The target was the catalytic subunit of a bacterial molybdopterin synthase, an enzyme of molybdenum cofactor biosynthesis.

Target sequence: MYLTKEKINLDEILRGFDFGSGKNGSVIIFTGIVRGDEVKSGEFVESIFYDAYEQMAEREIEKIKNEARSKFPIDGILIRHRIGNVGVGEISFVVVVSSAHREEGFRAIQFIIDEVKSKVPIWKKEILSNGKTIWR

Starting design, a 73-residue minibinder: DEEALVELDLEELRYENDKGGEIFARAIKDGDGILYRIAYLVEDDGKVTLRQAVVESKDEARKAVAEAIKEIN

Co-folded model of the target and the binder:
Amino acid sequence: MYLTKEKINLDEILRGFDFGSGKNGSVIIFTGIVRGDEVKSGEFVESIFYDAYEQMAEREIEKIKNEARSKFPIDGILIRHRIGNVGVGEISFVVVVSSAHREEGFRAIQFIIDEVKSKVPIWKKEILSNGKTIWR
Amino acid sequence: DEEALVELDLEELRYENDKGGEIFARAIKDGDGILYRIAYLVEDDGKVTLRQAVVESKDEARKAVAEAIKEIN
């Protein structure tokens, strides 16, 4: 499953990648982290609530992963996105790609991120320090 | 066909055509009010993207679903 309500632990994620076969010379990690931006004077983001159409989101991420594997000569792919409430400083989105060389890894991870942001039904609601909320 | 498919309730609507196209609609809370979000994938010039509509009433939501059905069929 690509969507999770649980905190993302990078150590656990990286333990699942194949470093030992000798085939991979690159692992590239992207993390989206919730920032505590000031929206207006004195009003700061404290957390983000991520909503999703879970069945559709899971299916579309699976399609994106399979398309990336078919287009780029890469080995391991991990995609995780949090749903529910995510605090400032926490990871909301992670993509990891392993490959023999870095160039195909960079191309693949950019493709995955762009496709997730354009196709996957995940939305965020900012929760502000004064209790107000804004759908983005 | 259109009348049978535009009925929305407050939980969740899922429509699927015989080509695998899907439309989702759901009521969402927005402060003290309720909004309705409709989402579906569309193909335009060979590129697939997520399209959505957010509306403030069930009647508008039913209309948005009907338009989405026309678009994916």

The site on the target comprised strand residues Asp51, Ala52, Ile122, Trp123, Lys125 and Trp135, helix residues Met56, Arg59, Glu60, Ser118 and Lys119, and loop residues Tyr53, Val120 and Pro121. The binder faced it with a four-stranded sheet, and each round edited the best binder so far, the working design. All structures and binding outcomes here were predicted, not measured.

## Round 1

Leu41→Arg, on the binder's third strand, ranked worse. Leucine had packed against the target's Met56, Glu60 and Lys119, whereas the variant could not be placed reliably. A charged side chain was probably a poor substitute for that nonpolar packing.

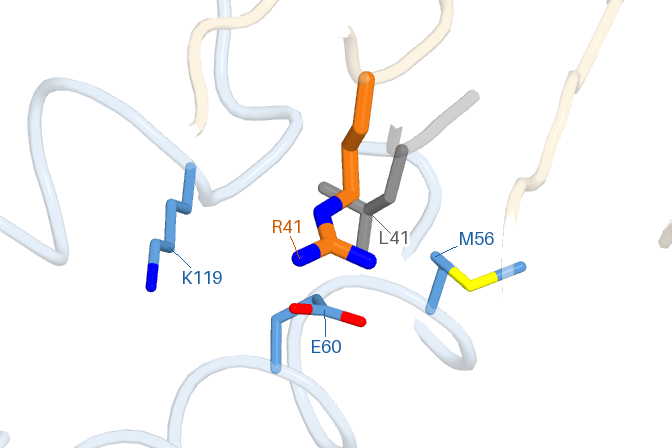
Leu41→Arg beside the target's Met56, Glu60 and Lys119, with the old side chain gray, the new one orange and target residues blue. Only one of the repeated predictions is pictured each time, with dashes for its possible hydrogen bonds; only those that persist from model to model count as bonds in the text.

## Round 2

Ile38→Glu/Leu41→Ile/Leu50→Phe gave a poorer predicted binder, with an uncertain docking. Ile38 had hardly reached the target, but Leu50, on the fourth strand, had made a backbone hydrogen bond with the target's Ser118 and packed on Lys119 and Pro121. Reshaping both leucines may have spoiled the fit, though no edit was isolated.

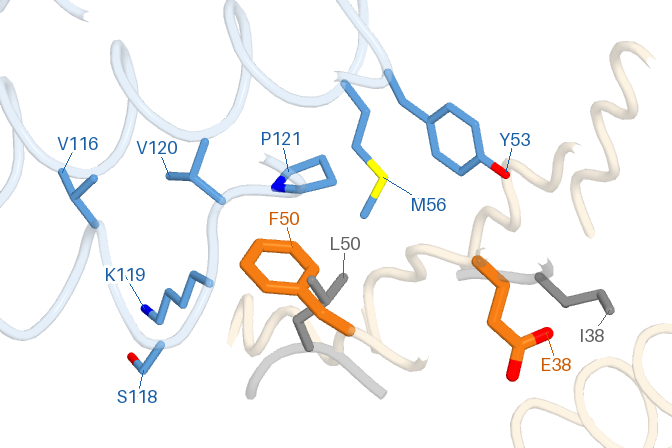
Leu50→Phe and Ile38→Glu overlaid on the earlier pose, near the target's Tyr53, Ser118, Lys119 and Pro121.

## Round 3

Glu16→Lys/Arg37→Gln left predicted binding about the same and was not kept. First-strand position 16 had no steady contact either way. On the third strand, Gln37 replaced arginine's salt bridge to the target's Asp51 with a hydrogen bond, lost the backbone bond to Tyr53 and still packed on Trp123. The binder's Asp30 gained bonds to the target's Lys125 and Trp135, perhaps offsetting the losses.

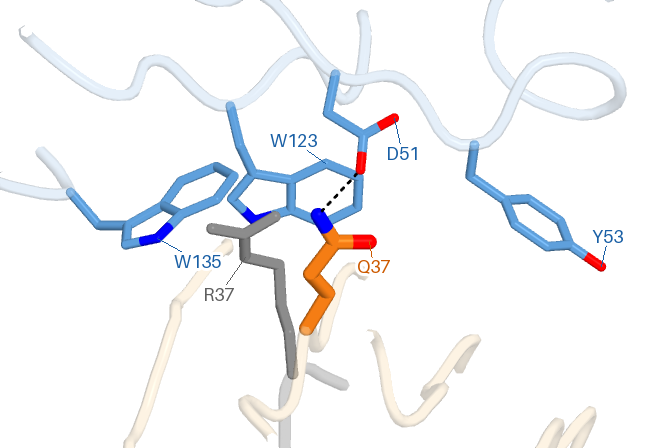
Arg37→Gln with the target's Asp51, Tyr53, Trp123 and Trp135.

## Round 4

With Ile38→Val/Gln52→Met, computed binding went down, and no dependable pose emerged. Fourth-strand Gln52 had hydrogen-bonded to the target's Trp123, a role methionine fills poorly. That seemed a likelier cause than trimming the marginal Ile38, but the two were not separated.

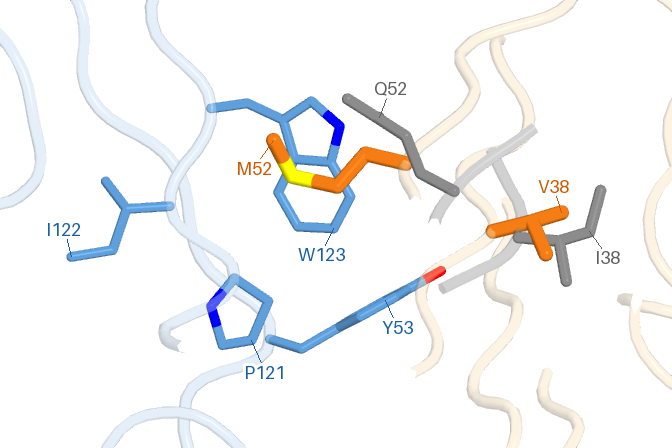
Gln52→Met and Ile38→Val near the target's Tyr53, Pro121, Ile122 and Trp123.

## Round 5

Leu35→Val/Arg37→Gln ranked better and became the working design. Third-strand Val35 packed on the target's Trp135, which leucine had not steadily touched. Gln37 and Asp30 behaved as in round 3, and the binder's Gln52 moved its hydrogen bond from the target's Trp123 to the Ile122 backbone. The comparison pointed toward valine, a good strand former, although Lys16 might have masked a benefit of Gln37 earlier.

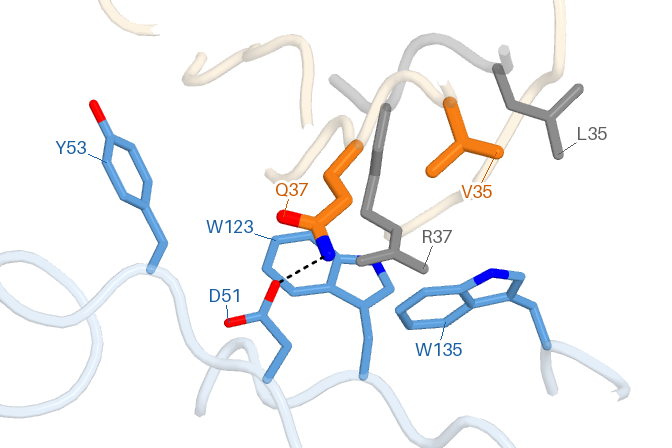
Arg37→Gln and Leu35→Val with the target's Asp51, Tyr53, Trp123 and Trp135.

## Round 6

Arg14→Met/Ala39→Pro/Leu50→Trp made predicted binding far weaker, and the binder's placement became unclear. Arg14 had hydrogen-bonded to the target's Gln55, and Ala39 had packed on its Trp123. Proline lacks the amide hydrogen a strand uses for pairing, and tryptophan is much bulkier than leucine, so either could have disrupted the interface.

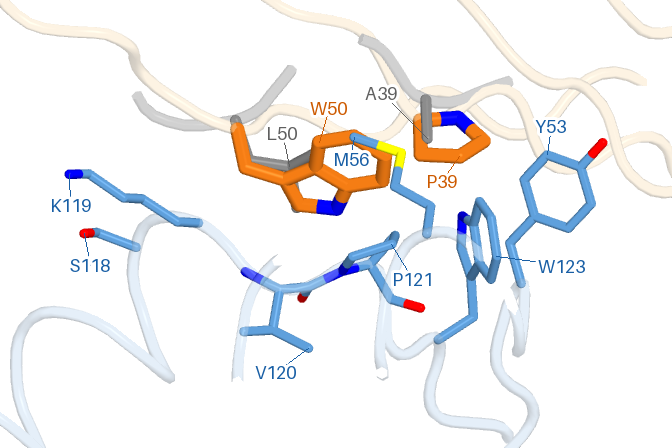
Leu50→Trp and Ala39→Pro overlaid on the earlier pose, near the target's Tyr53, Lys119, Pro121 and Trp123.

## Round 7

Glu22→Gln/Gln37→Tyr/Tyr40→Asp ranked far worse, without a trustworthy complex. The edits removed second-strand Glu22's charge, which had paired with the target's Arg59, and Gln37's amide, which had bonded to its Asp51. Tyr40 had only grazed the target's Met56, but aspartate there may have destabilized the sheet.

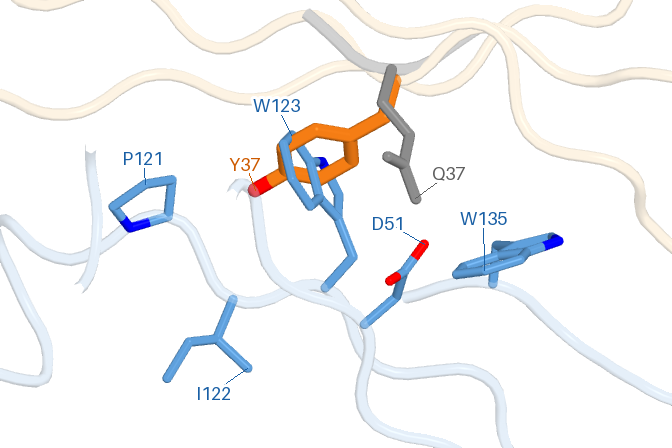
Gln37→Tyr overlaid on the earlier pose, near the target's Asp51, Trp123 and Trp135.

## Round 8

Leu41→Tyr produced a better predicted binder and was carried forward. Tyrosine kept the packing on the target's Lys119 and added a hydrogen bond to its backbone, while the binder's Glu22 lost its salt bridge to the target's Arg59. An uncharged ring with a polar tip apparently suited this spot better than leucine or arginine.

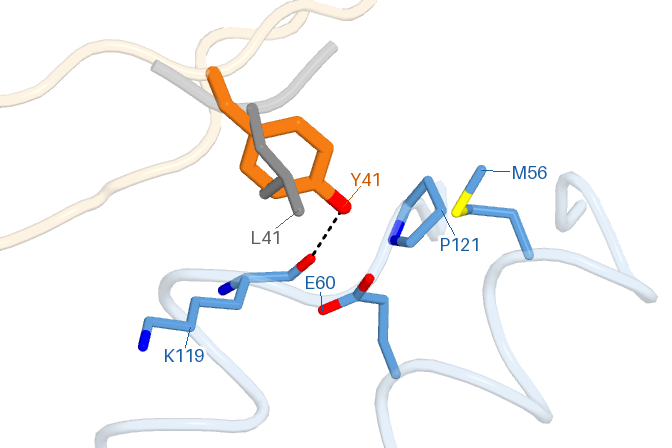
Leu41→Tyr with the target's Met56, Glu60, Lys119 and Pro121.

## Round 9

Val35→Asn sent computed binding far down. Where valine had packed on the target's Trp135, asparagine only brushed it. A polar amide covers an indole ring poorly and favors strands less, and both effects may have contributed.

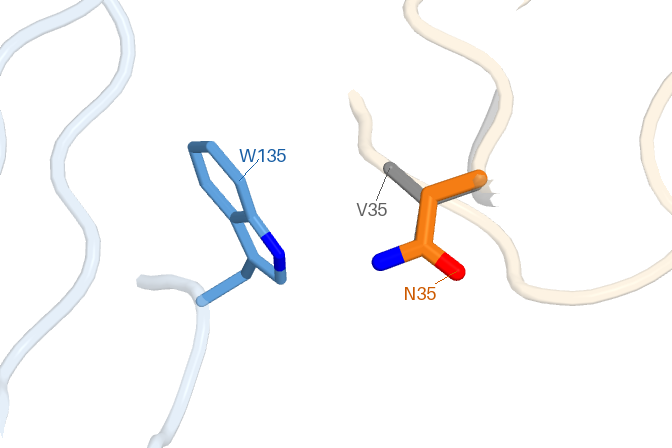
Val35→Asn beside the target's Trp135.

## Round 10

Ile38→Trp/Thr49→Val/Ala53→Gly ranked better, and all three edits were kept. Their own contacts hardly changed: position 38 still skimmed the target's Trp123, position 49 skimmed its Ser118, and fourth-strand Gly53 retained alanine's backbone bond to Trp123. Elsewhere, the binder's Phe24 gained packing on the target's Pro121 and Trp123, and Arg14 on the target's Tyr53. The sheet may have settled differently.

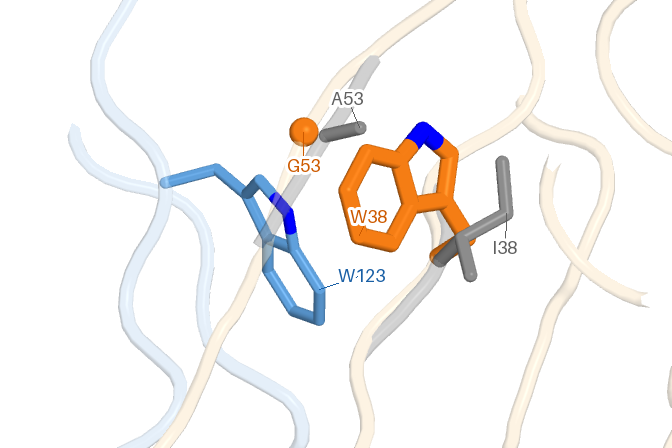
Ala53→Gly and Ile38→Trp beside the target's Trp123.

## Round 11

Predicted binding was stronger with Val6→Phe/Gly21→Leu/Val48→Thr, which became the working design. Loop position 6 and second-strand position 21 made no steady target contact, and fourth-strand position 48 stayed at the fringe of the target's Lys119. The binder's Arg14 lost its packing on the target's Tyr53. The contacts did not explain the gain.

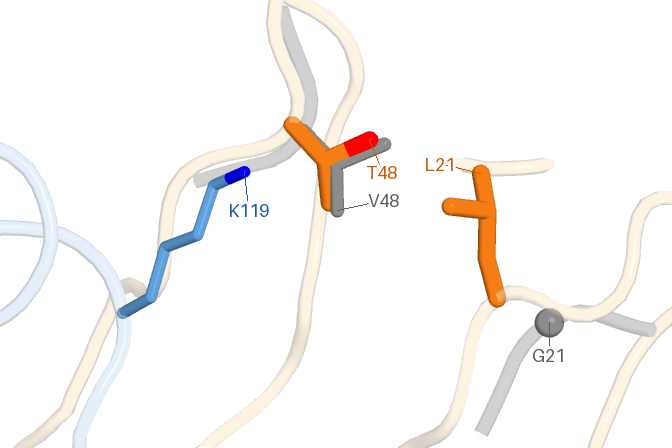
Val48→Thr and Gly21→Leu, with the target's Lys119.

## Round 12

Ile34→Thr ranked about the same and was not adopted. Neither side chain at this third-strand position steadily touched the target, and both are beta-branched, which probably made the swap easy to accommodate.

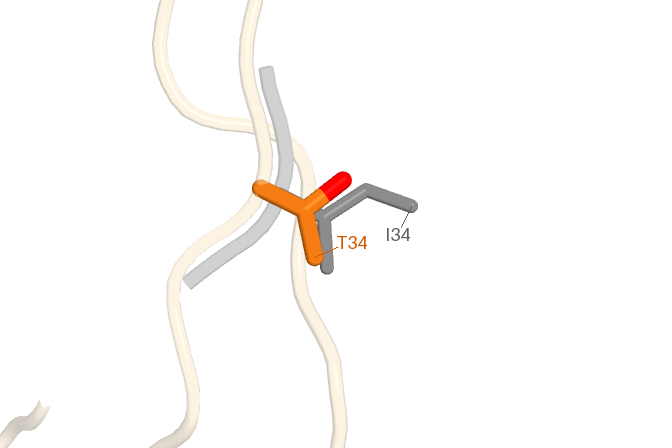
Ile34→Thr, with no target residue close enough to draw.

## Round 13

Gln52→Gly/Val54→Ile, both on the fourth strand, was a poorer predicted binder. Glycine gave up Gln52's bond to the target's Ile122 backbone and its packing on Trp123. Ile54 touched the target's Trp135 but, unlike valine, not Trp123. The binder's Val35 packing and Gly53 backbone bond also disappeared, suggesting a looser hold on both tryptophans.

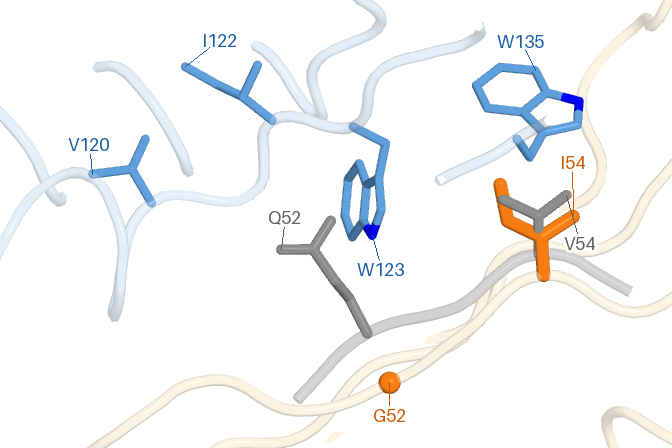
Val54→Ile and Gln52→Gly with the target's Val120, Ile122, Trp123 and Trp135.

## Round 14

Computed binding went up with Glu11→Asp/Arg14→Tyr/Phe24→Val, and the edits were retained. Loop position 11 stayed out of steady contact. First-strand Tyr14 barely reached the target's Met56 but removed a positive charge near its Arg59. Second-strand Val24 kept only the Tyr53 packing from phenylalanine's broad footprint, while the binder's Glu22 and Tyr41 gained packing on the target's Met56. Less repulsion and less crowding were both plausible reasons.

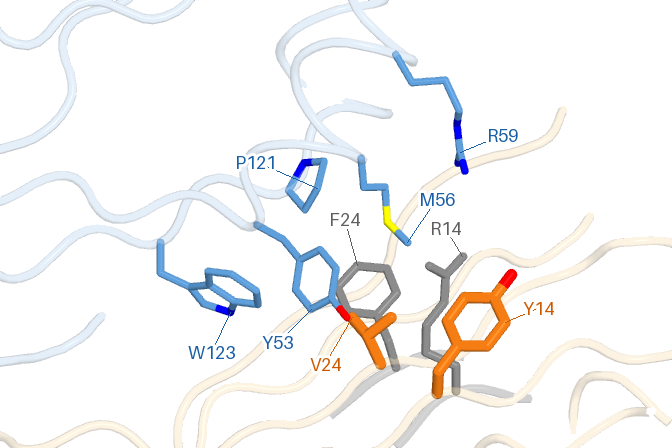
Phe24→Val and Arg14→Tyr with the target's Tyr53, Met56, Arg59, Pro121 and Trp123.

## Round 15

Arg26→Met/Tyr41→Glu ranked far worse, and the prediction settled on no convincing pose. Second-strand Arg26 had formed a salt bridge with the target's Asp51, bonded to the Ala52 backbone and packed on Tyr53. Methionine could supply neither polar interaction. Glu41 also removed the ring that had lain against the target's Met56, Glu60 and Lys119, and probably brought acid near acid.

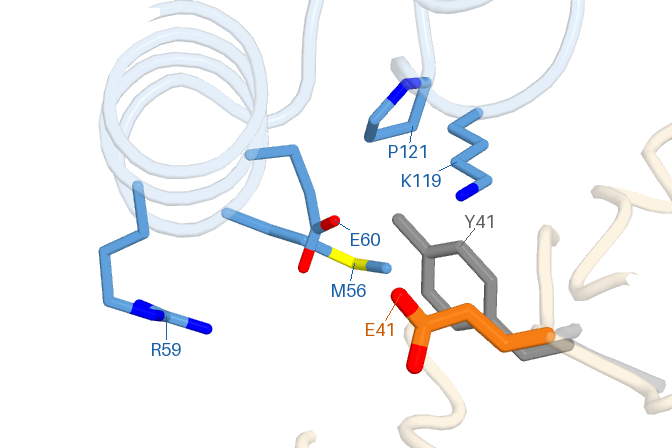
Tyr41→Glu with the target's Met56, Arg59, Glu60, Lys119 and Pro121.

## Round 16

Lys29→Glu/Trp38→Tyr/Glu71→Lys weakened predicted binding. Second-strand position 29 and helix position 71 had no steady target contacts before or after. Tyr38 preserved the backbone bond that Trp38 by then made to the target's Trp123, and the binder's Val24 gained packing on the target's Met56. The contacts left the decline unexplained.

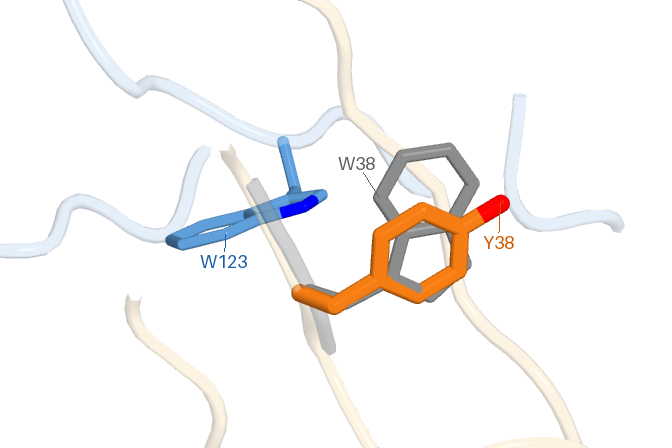
Trp38→Tyr beside the target's Trp123.

## Round 17

Arg26→Val/Leu50→Asp was a far poorer predicted binder, with no well-defined binding mode. Valine could not reproduce arginine's bonds to the target's Asp51 and Ala52, and aspartate put a charge where leucine had packed on its Lys119 and Pro121. Either loss might have sufficed.

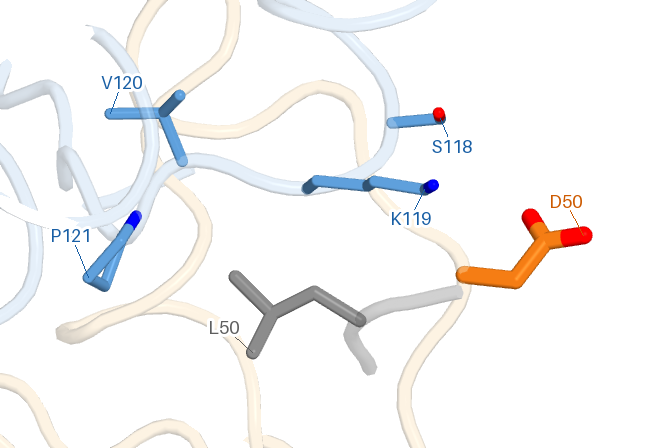
Leu50→Asp overlaid on the earlier pose, near the target's Ser118, Lys119, Val120 and Pro121.

## Round 18

Arg26→Glu/Ala39→Leu/Tyr41→Arg ranked far worse. Glu26 still packed on the target's Tyr53 but lost the bonds to Asp51 and Ala52. Leu39 extended alanine's Trp123 contact to the target's Tyr53, Met56 and Pro121. Arg41 kept the bond to the target's Lys119 backbone and formed a salt bridge with Glu60, but sat near the like-charged Arg59. The new contacts apparently could not offset the losses, among which the charge reversal near the target's Asp51 was a likely contributor.

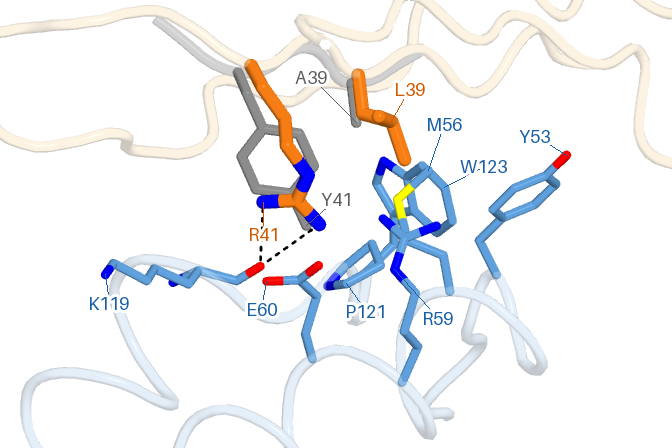
Tyr41→Arg and Ala39→Leu with the target's Tyr53, Met56, Arg59, Glu60, Lys119, Pro121 and Trp123.

## Final design

The round 14 design was the best overall. It carried the edits of rounds 5, 8, 10, 11 and 14, ranked far better than the start and had a confidently predicted interface.

Final sequence: DEEALFELDLDELYYENDKGLEIVARAIKDGDGIVYQWAYYVEDDGKTVLRQGVVESKDEARKAVAEAIKEIN

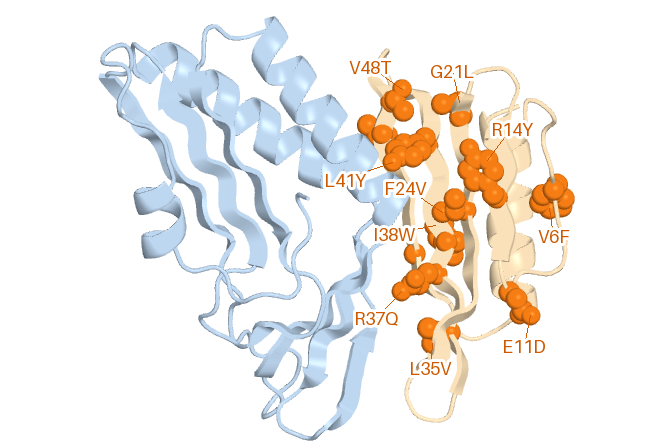
The final complex, with the target pale blue, the binder pale orange and side chains that differ from the start as orange spheres.

## What the target wants

The predictions favored a sheet that covered the target's Trp123 and Trp135 with compact side chains, namely the binder's Val35, Ala39 and Val54, supported by the amides of Gln37 and Gln52. Backbone hydrogen bonds ran from the binder's Trp38 and Gly53 to the target's Trp123, and from Leu50 to its Ser118.

Against the target's helices, they favored tyrosine at binder position 41, packing while bonding to the Lys119 backbone, and leucine at 50, against Lys119 and Pro121. Complementary charges completed the interface: the binder's Arg26, Glu22 and Asp30 paired with the target's Asp51, Arg59 and Lys125, respectively. The binder's Val24 and Arg26 also packed on the target's Tyr53.

Single edits argued most directly against asparagine at binder position 35 and arginine at 41. Combined edits suggested also avoiding replacement of Arg26, Leu50 or Gln52, proline within a strand, and positive charge near the target's Arg59.